Minibinder variants against a Rhizobiaceae terminase small subunit

An arginine in a loop of the target, the terminase small subunit from Rhizobiaceae, meets both acidic side chains and an aromatic ring of a 65-residue helical minibinder. Around it lies a site made mostly of loops, with prolines, glycines and exposed backbone. All structures and binding effects described here are inferred by computation, and none is measured.

Target sequence: MPANPERTGGVQSSFLRDDDLARGRDGDRKVPVPMIGSEIIHIESACWYADVCDKTIREWAKLDGIGRQAGKSATLKVSLPALLMKVDGQLETLERLRSGDRDHPSVEFYLRRAIRLQEEARVGAERRRLESVRAEMRLKTST

Starting binder: MSESERLYYRMLNLLRNAEPGEVYSIFAENYDELEEILDDEQYDIVYDVYQEALLKAEAALAAAQ

This is the structural model for those sequences.
């Protein structure tokens, strides 16, 4: 690829300018990624995993398609793999997921990572539940 | 037929008859309108049809390679 069609005088890397994004060049920029039921999380969990506020999650869902919402009052469904890709800045991987490619190694990495994070959350909740039971039993035996 | 019903049935027809390489662009080109005009149930149905078609299309294209 000739790096330099010189005639333009401008840096052609700058032809990626956002003005192409401001017009209907692509039509719809970031449609929601496909997501399997086990990958869906809701906004509270998304905020927790990404350490951002709900406004940020809603903005990412709208602009980057990491989630979908059927209408203004519907529950926002967020793809945990897509959220993790977004947080890491792995936008090419996010585009692969958006286009339906779940077999590419970079996509599989995030699919597996999402499963691991959800399992860790489940285990942690179970441990906290057991600790509560143990605390109650100690309280009863100390009377 | 209402504007939402007309859009709804048009999208179902387009997505169900799309060539594998067309599925993404069909949905993407209409996404803003779908989000604005369809009610929640219509949108969910159209999206589910899209997602199924998209994943099947990717599998078919991968198999052709």
């Amino acid at each position: 690829m000739p790096a330099n069609p010189e005639r333009t005088g401008g840096v052609q890397s700058s032809f990626l300018r956002d003005d192409d994004l401001a017009r209907g060049r692509d039509g719809d920029r970031k449609v929601p990624v496909p997501m399997i039921g086990s990958e869906i999380i809701h906004i509270e969990s998304a905020c927790w995993y990404a350490d951002v506020c709900d406004k940020t999650i809603r903005e990412w869902a709208k602009l980057d398609g990491i989630g979908r919402q059927a209408g203004k009052s519907a529950t926002l469904k967020v793809s945990l793999p897509a959220l993790l890709m977004k947080v890491d800045g792995q936008l090419e991987t996010l585009e692969r997921l958006r286009s339906g490619d779940r077999d590419h190694p970079s996509v599989e990495f995030y699919l597996r990572r999402a499963i691991r994070l959800q399992e860790e959350a489940r285990v942690g909740a179970e441990r906290r539940r057991l600790e509560s039971v143990r605390a109650e039993m100690r309280l009863k035996t100390s009377t | 037929m209402s504007e939402s019903e007309r859009l709804y049935y048009r999208m179902l027809n387009l997505l169900r008859n799309a060539e594998p390489g067309e599925v993404y662009s069909i949905f993407a080109e209409n996404y803003d309108e779908l989000e604005e005009i369809l009610d929640d149930e219509q949108y969910d149905i159209v999206y589910d049809v899209y997602q199924e078609a998209l994943l099947k299309a990717e599998a078919a294209l991968a198999a052709a390679q």

Each mutant is compared with the parent, meaning the best design so far.

1. Y24H puts histidine in place of the binder's Tyr24, which lies in helix 2 against target Val31 and Arg98. The mutant scores below the parent. It cannot be placed reliably on the target, so the contacts offer no explanation.

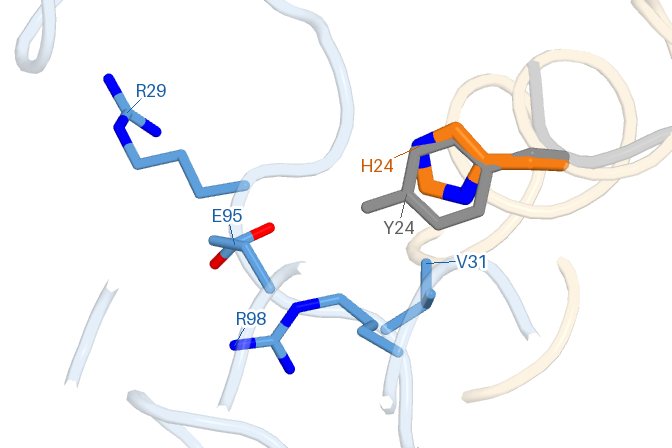
Y24H laid onto the parent's pose, with the old side chain gray, the new one orange, and target Arg29, Val31, Glu95 and Arg98 blue. Dashes in these pictures mark polar contacts in a single prediction; the description keeps to bonds found in a majority of the models.

2. Y24L exchanges the same ring, beside target Val31 and Arg98, for a branched aliphatic chain. This too scores below the parent, and its binding mode is uncertain. Hydrophobicity alone seems insufficient to stand in for tyrosine in this parent.

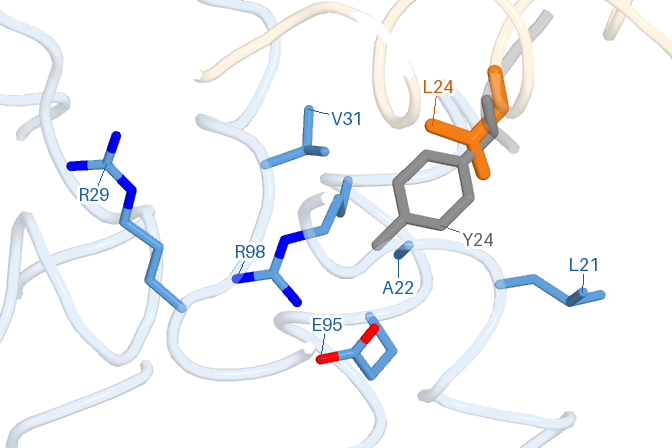
Y24L with target Arg29, Val31, Glu95 and Arg98.

3. D44Y replaces Asp44 in binder helix 3, a salt-bridge partner of target Arg68. The result falls below the parent, with no dependable model of the complex. Tyrosine is neutral, so losing the charge pair is a likely cause.

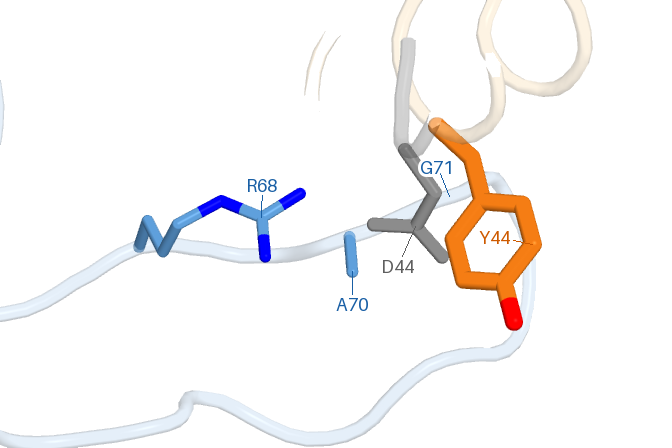
D44Y with target Arg68, Ala70 and Gly71.

4. Q51Y alters Gln51 in binder helix 3, which touches target Pro34 and hydrogen-bonds to the backbone of Met35. It scores below the parent. Its placement is unresolved, but a rigid ring probably cannot reproduce the bond made by a flexible amide.

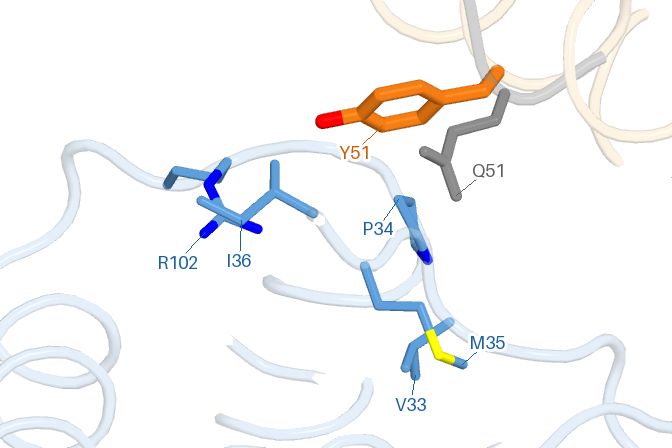
Q51Y with target Val33, Pro34, Met35, Ile36 and Arg102.

5. L54S puts a small polar residue at Leu54 in binder helix 3, which rests on target Pro34, Ser99 and Gly100. The mutant comes in below the parent and has no trustworthy pose. Serine presumably covers this patch less well than leucine does.

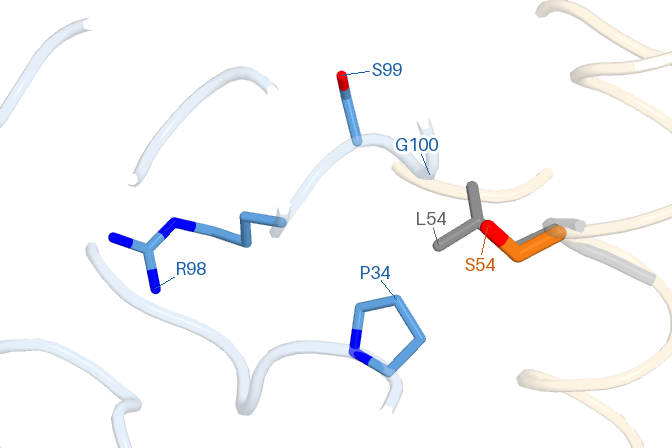
L54S laid onto the parent's pose, with target Pro34, Arg98, Ser99 and Gly100.

6. E58Y changes Glu58, a turn farther along binder helix 3 and in contact with target Gly100. Scoring above the parent, it becomes the new parent. Tyr58 keeps that contact and also reaches target Asp101, to which it hydrogen-bonds. A ring that donates a hydrogen bond probably suits this acidic neighbor better than another carboxylate does.

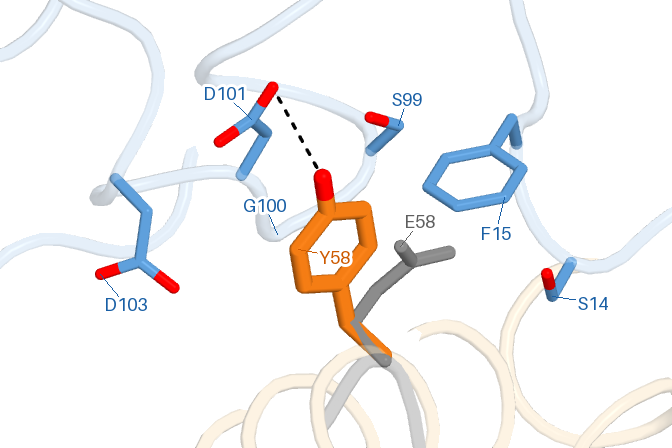
E58Y, with the old binder laid onto the new pose, near target Ser99, Gly100, Asp101 and Asp103.

7. L54A trims the binder leucine lying against target Pro34, Ser99 and Gly100 to a methyl group. It scores far below the parent, and its position on the target is uncertain. Together with serine, this suggests that the patch needs more nonpolar bulk than a short side chain supplies.

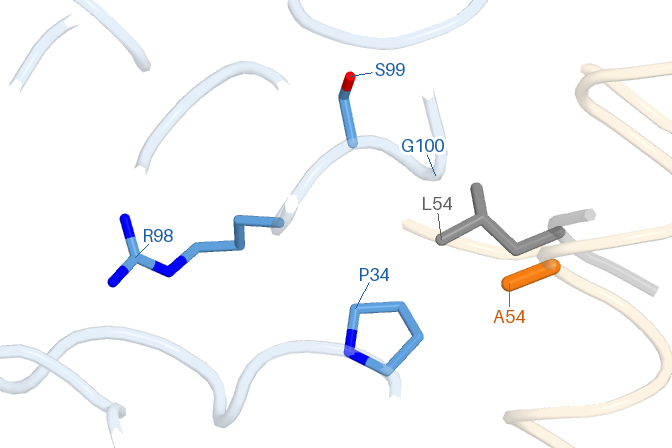
L54A with target Pro34, Arg98, Ser99 and Gly100.

8. Y24W enlarges the binder ring that meets target Val31 and Arg98. The mutant lands far below the parent. No reliable pose emerges, though the broad, rigid indole may be hard to accommodate here.

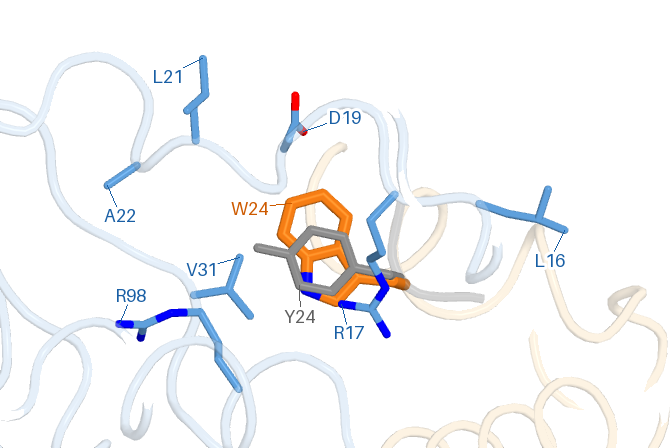
Y24W with target Leu16, Leu21, Val31 and Arg98.

9. L34I moves the side-chain branch of Leu34 in binder helix 2, a residue without lasting target contact. It scores far above the parent and is carried forward. Ile34 has no persistent contact either, although binder Tyr43 gains one with target Gln69 relative to the parent. That hardly explains so large an effect; a change in the binder's internal packing is one possibility.

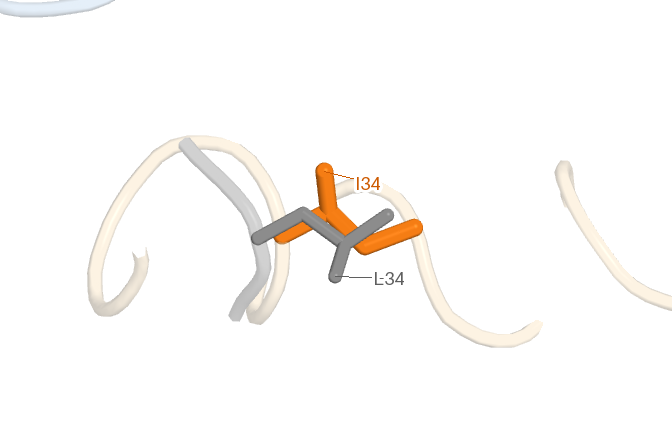
L34I, with no target residue near enough to draw.

10. Y50F removes the hydroxyl from Tyr50 in binder helix 3, which only grazes target Val31, Pro32 and Arg98. The replacement scores below the parent. Phe50 settles against target Val31, but binder Tyr31 loses that same partner, and binder Tyr47 loses a hydrogen bond to the target's Met35 backbone. These indirect losses may outweigh the local gain.

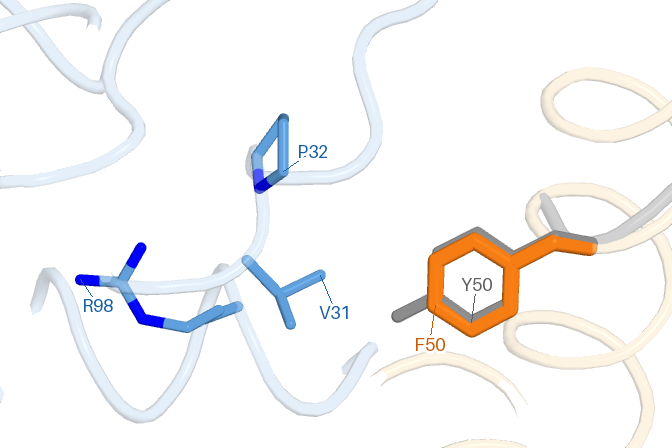
Y50F with target Val31, Pro32 and Arg98.

11. Y47F removes the hydroxyl from Tyr47 in binder helix 3, which in this parent leans on target Arg68 and hydrogen-bonds to the backbone of Val33 and Met35. The mutant scores above the parent and takes its place. Phe47 gives up those bonds and nestles among target Pro32, Pro34 and Arg68, while binder Leu55 loses touch with Pro34. Nonpolar contact with the proline rings appears to be worth more here than the hydroxyl's bonds.

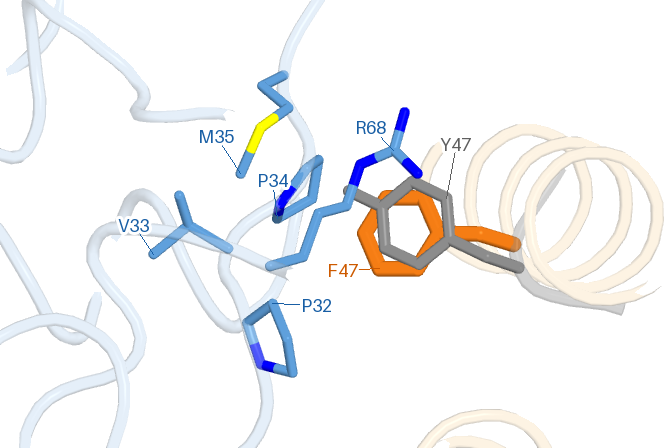
Y47F with target Pro32, Val33, Pro34, Met35 and Arg68.

12. Q51F replaces the binder glutamine that now touches target Pro34 and Met35 and bonds to the Met35 backbone. It scores far below the parent. Phe51 still touches both and extends to target Ile36, but the hydrogen bond is gone. As with tyrosine, a ring seems a poor substitute for an amide that satisfies exposed backbone.

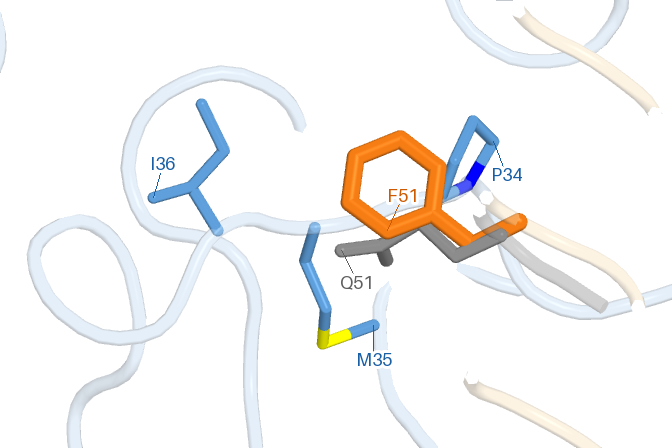
Q51F with target Pro34, Met35 and Ile36.

13. Y24R brings a positive charge to the binder position facing target Val31 and Arg98. The mutant scores about level with the parent, which is retained. Arg24 leaves Val31, forms a salt bridge with target Glu95 and hydrogen-bonds to Ser99, while lying against the like-charged Arg98. Gains and penalties plausibly cancel.

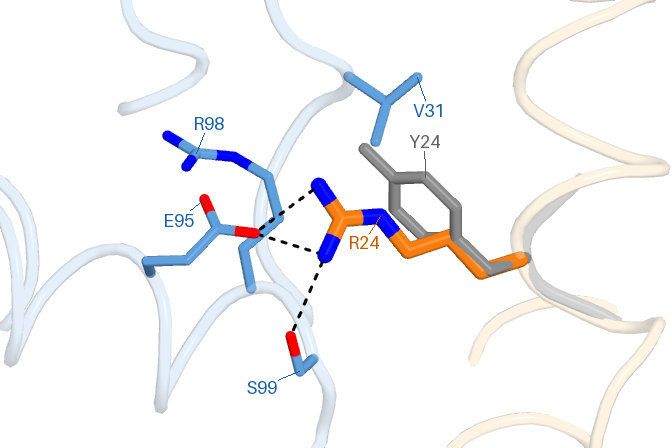
Y24R with target Val31, Glu95, Arg98 and Ser99.

14. E35K reverses the charge of Glu35 in binder helix 2, which has a salt bridge to target Arg29 and a backbone-to-backbone hydrogen bond with Gly71. The score is essentially unchanged, and the parent stays. Lys35 bonds instead to the backbone of target Gln69. Binder Asp40 picks up the Gly71 backbone and binder Leu55 regains target Pro34, which may compensate for the lost salt bridge.

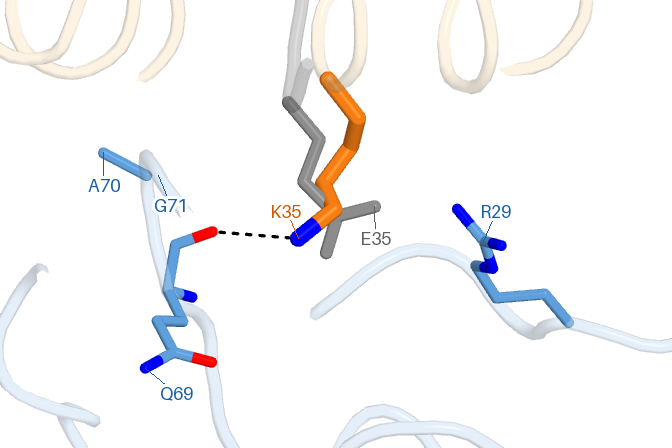
E35K with target Arg29, Gln69, Ala70 and Gly71.

15. Y31R replaces Tyr31 in binder helix 2, whose ring lies along target Arg29, Val31 and Pro32. Mutant and parent score about alike, so tyrosine remains. Arg31 still touches Arg29 and Pro32 and bonds to the target backbone at Arg29 and Lys30, while binder Tyr50 takes up Val31. The new interactions apparently offset the loss of the ring.

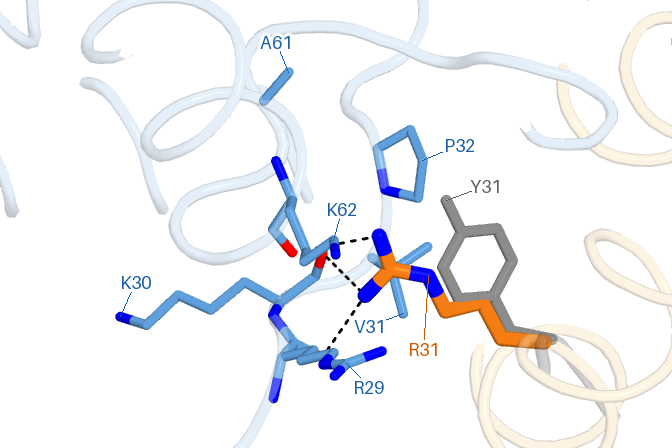
Y31R with target Arg29, Lys30, Val31 and Pro32.

16. Y24I substitutes a compact, branched side chain for the binder tyrosine against target Val31 and Arg98. It scores roughly even with the parent and is not kept. Ile24 touches target Ser99 instead, and binder Tyr31 loses target Val31. These contacts do not explain why isoleucine is tolerated where leucine is not, though the two are tested in different parents.

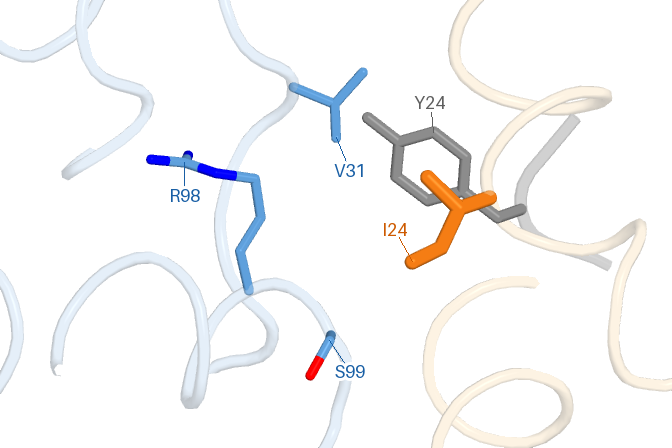
Y24I with target Val31, Arg98 and Ser99.

17. L54F places a ring where the binder leucine meets target Pro34, Ser99 and Gly100. The score drops far below the parent's. Phe54 keeps Pro34 and Ser99 but trades Gly100 for target Phe15 and Leu16. Among other shifts, binder Tyr24 loses target Arg98 and gains Leu16, binder Tyr31 loses target Val31, and binder Leu55 exchanges target Arg102 for Pro34. The larger residue seems to force a less favorable fit across the interface.

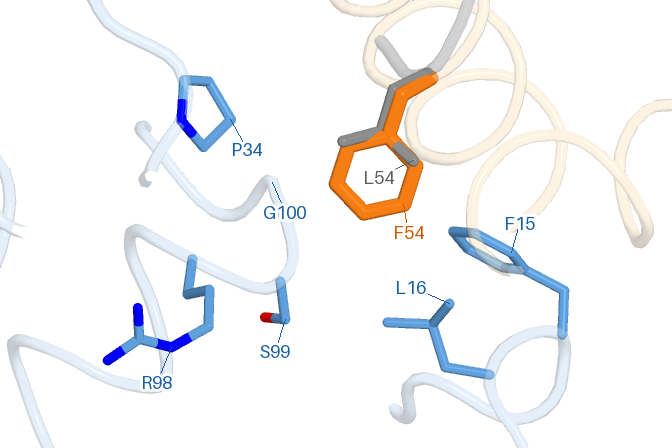
L54F, with the old binder laid onto the new pose, near target Phe15, Leu16, Pro34, Ser99 and Gly100.

The best design in the series is mutant 11, which carries L34I, Y47F and E58Y. It scores far above the starting binder, and its interface is predicted with confidence.

Final binder: MSESERLYYRMLNLLRNAEPGEVYSIFAENYDEIEEILDDEQYDIVFDVYQEALLKAYAALAAAQ

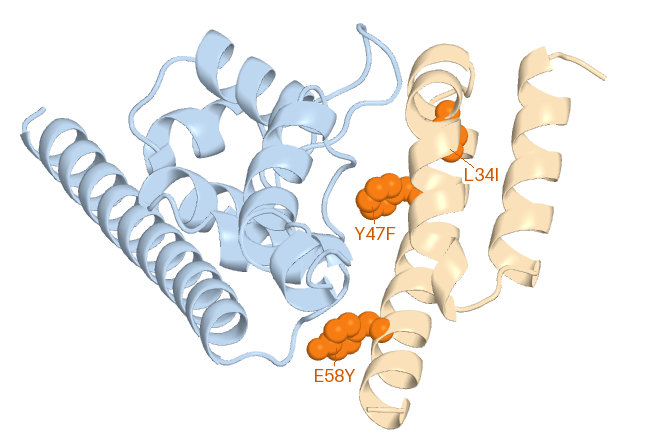
The whole final complex, with the target pale blue, the binder pale orange and the side chains that differ from the start as orange spheres.

For this target, the predictions favor a binder whose helix 3 fits closely against the loops. That means phenylalanine at 47 between target Pro32, Pro34 and Arg68, glutamine at 51 to bond to the Met35 backbone, a leucine-sized nonpolar residue at 54, and tyrosine at 58 to reach Gly100 and Asp101. An acid is favored at binder position 44, where it pairs with target Arg68 and Lys77 in the final model. Binder Ile34 and Tyr50 are preferred despite having little or no direct contact.

Helix 2 covers target Arg29, Val31 and Pro32 and allows more choice: in the final background, arginine or isoleucine at 24, arginine at 31 and lysine at 35 are each about neutral. The predictions argue against rings at 51, tyrosine at 44, phenylalanine at 50, and either small residues or phenylalanine at 54. Histidine, leucine and especially tryptophan at 24 are also disfavored in the parents where they are tested.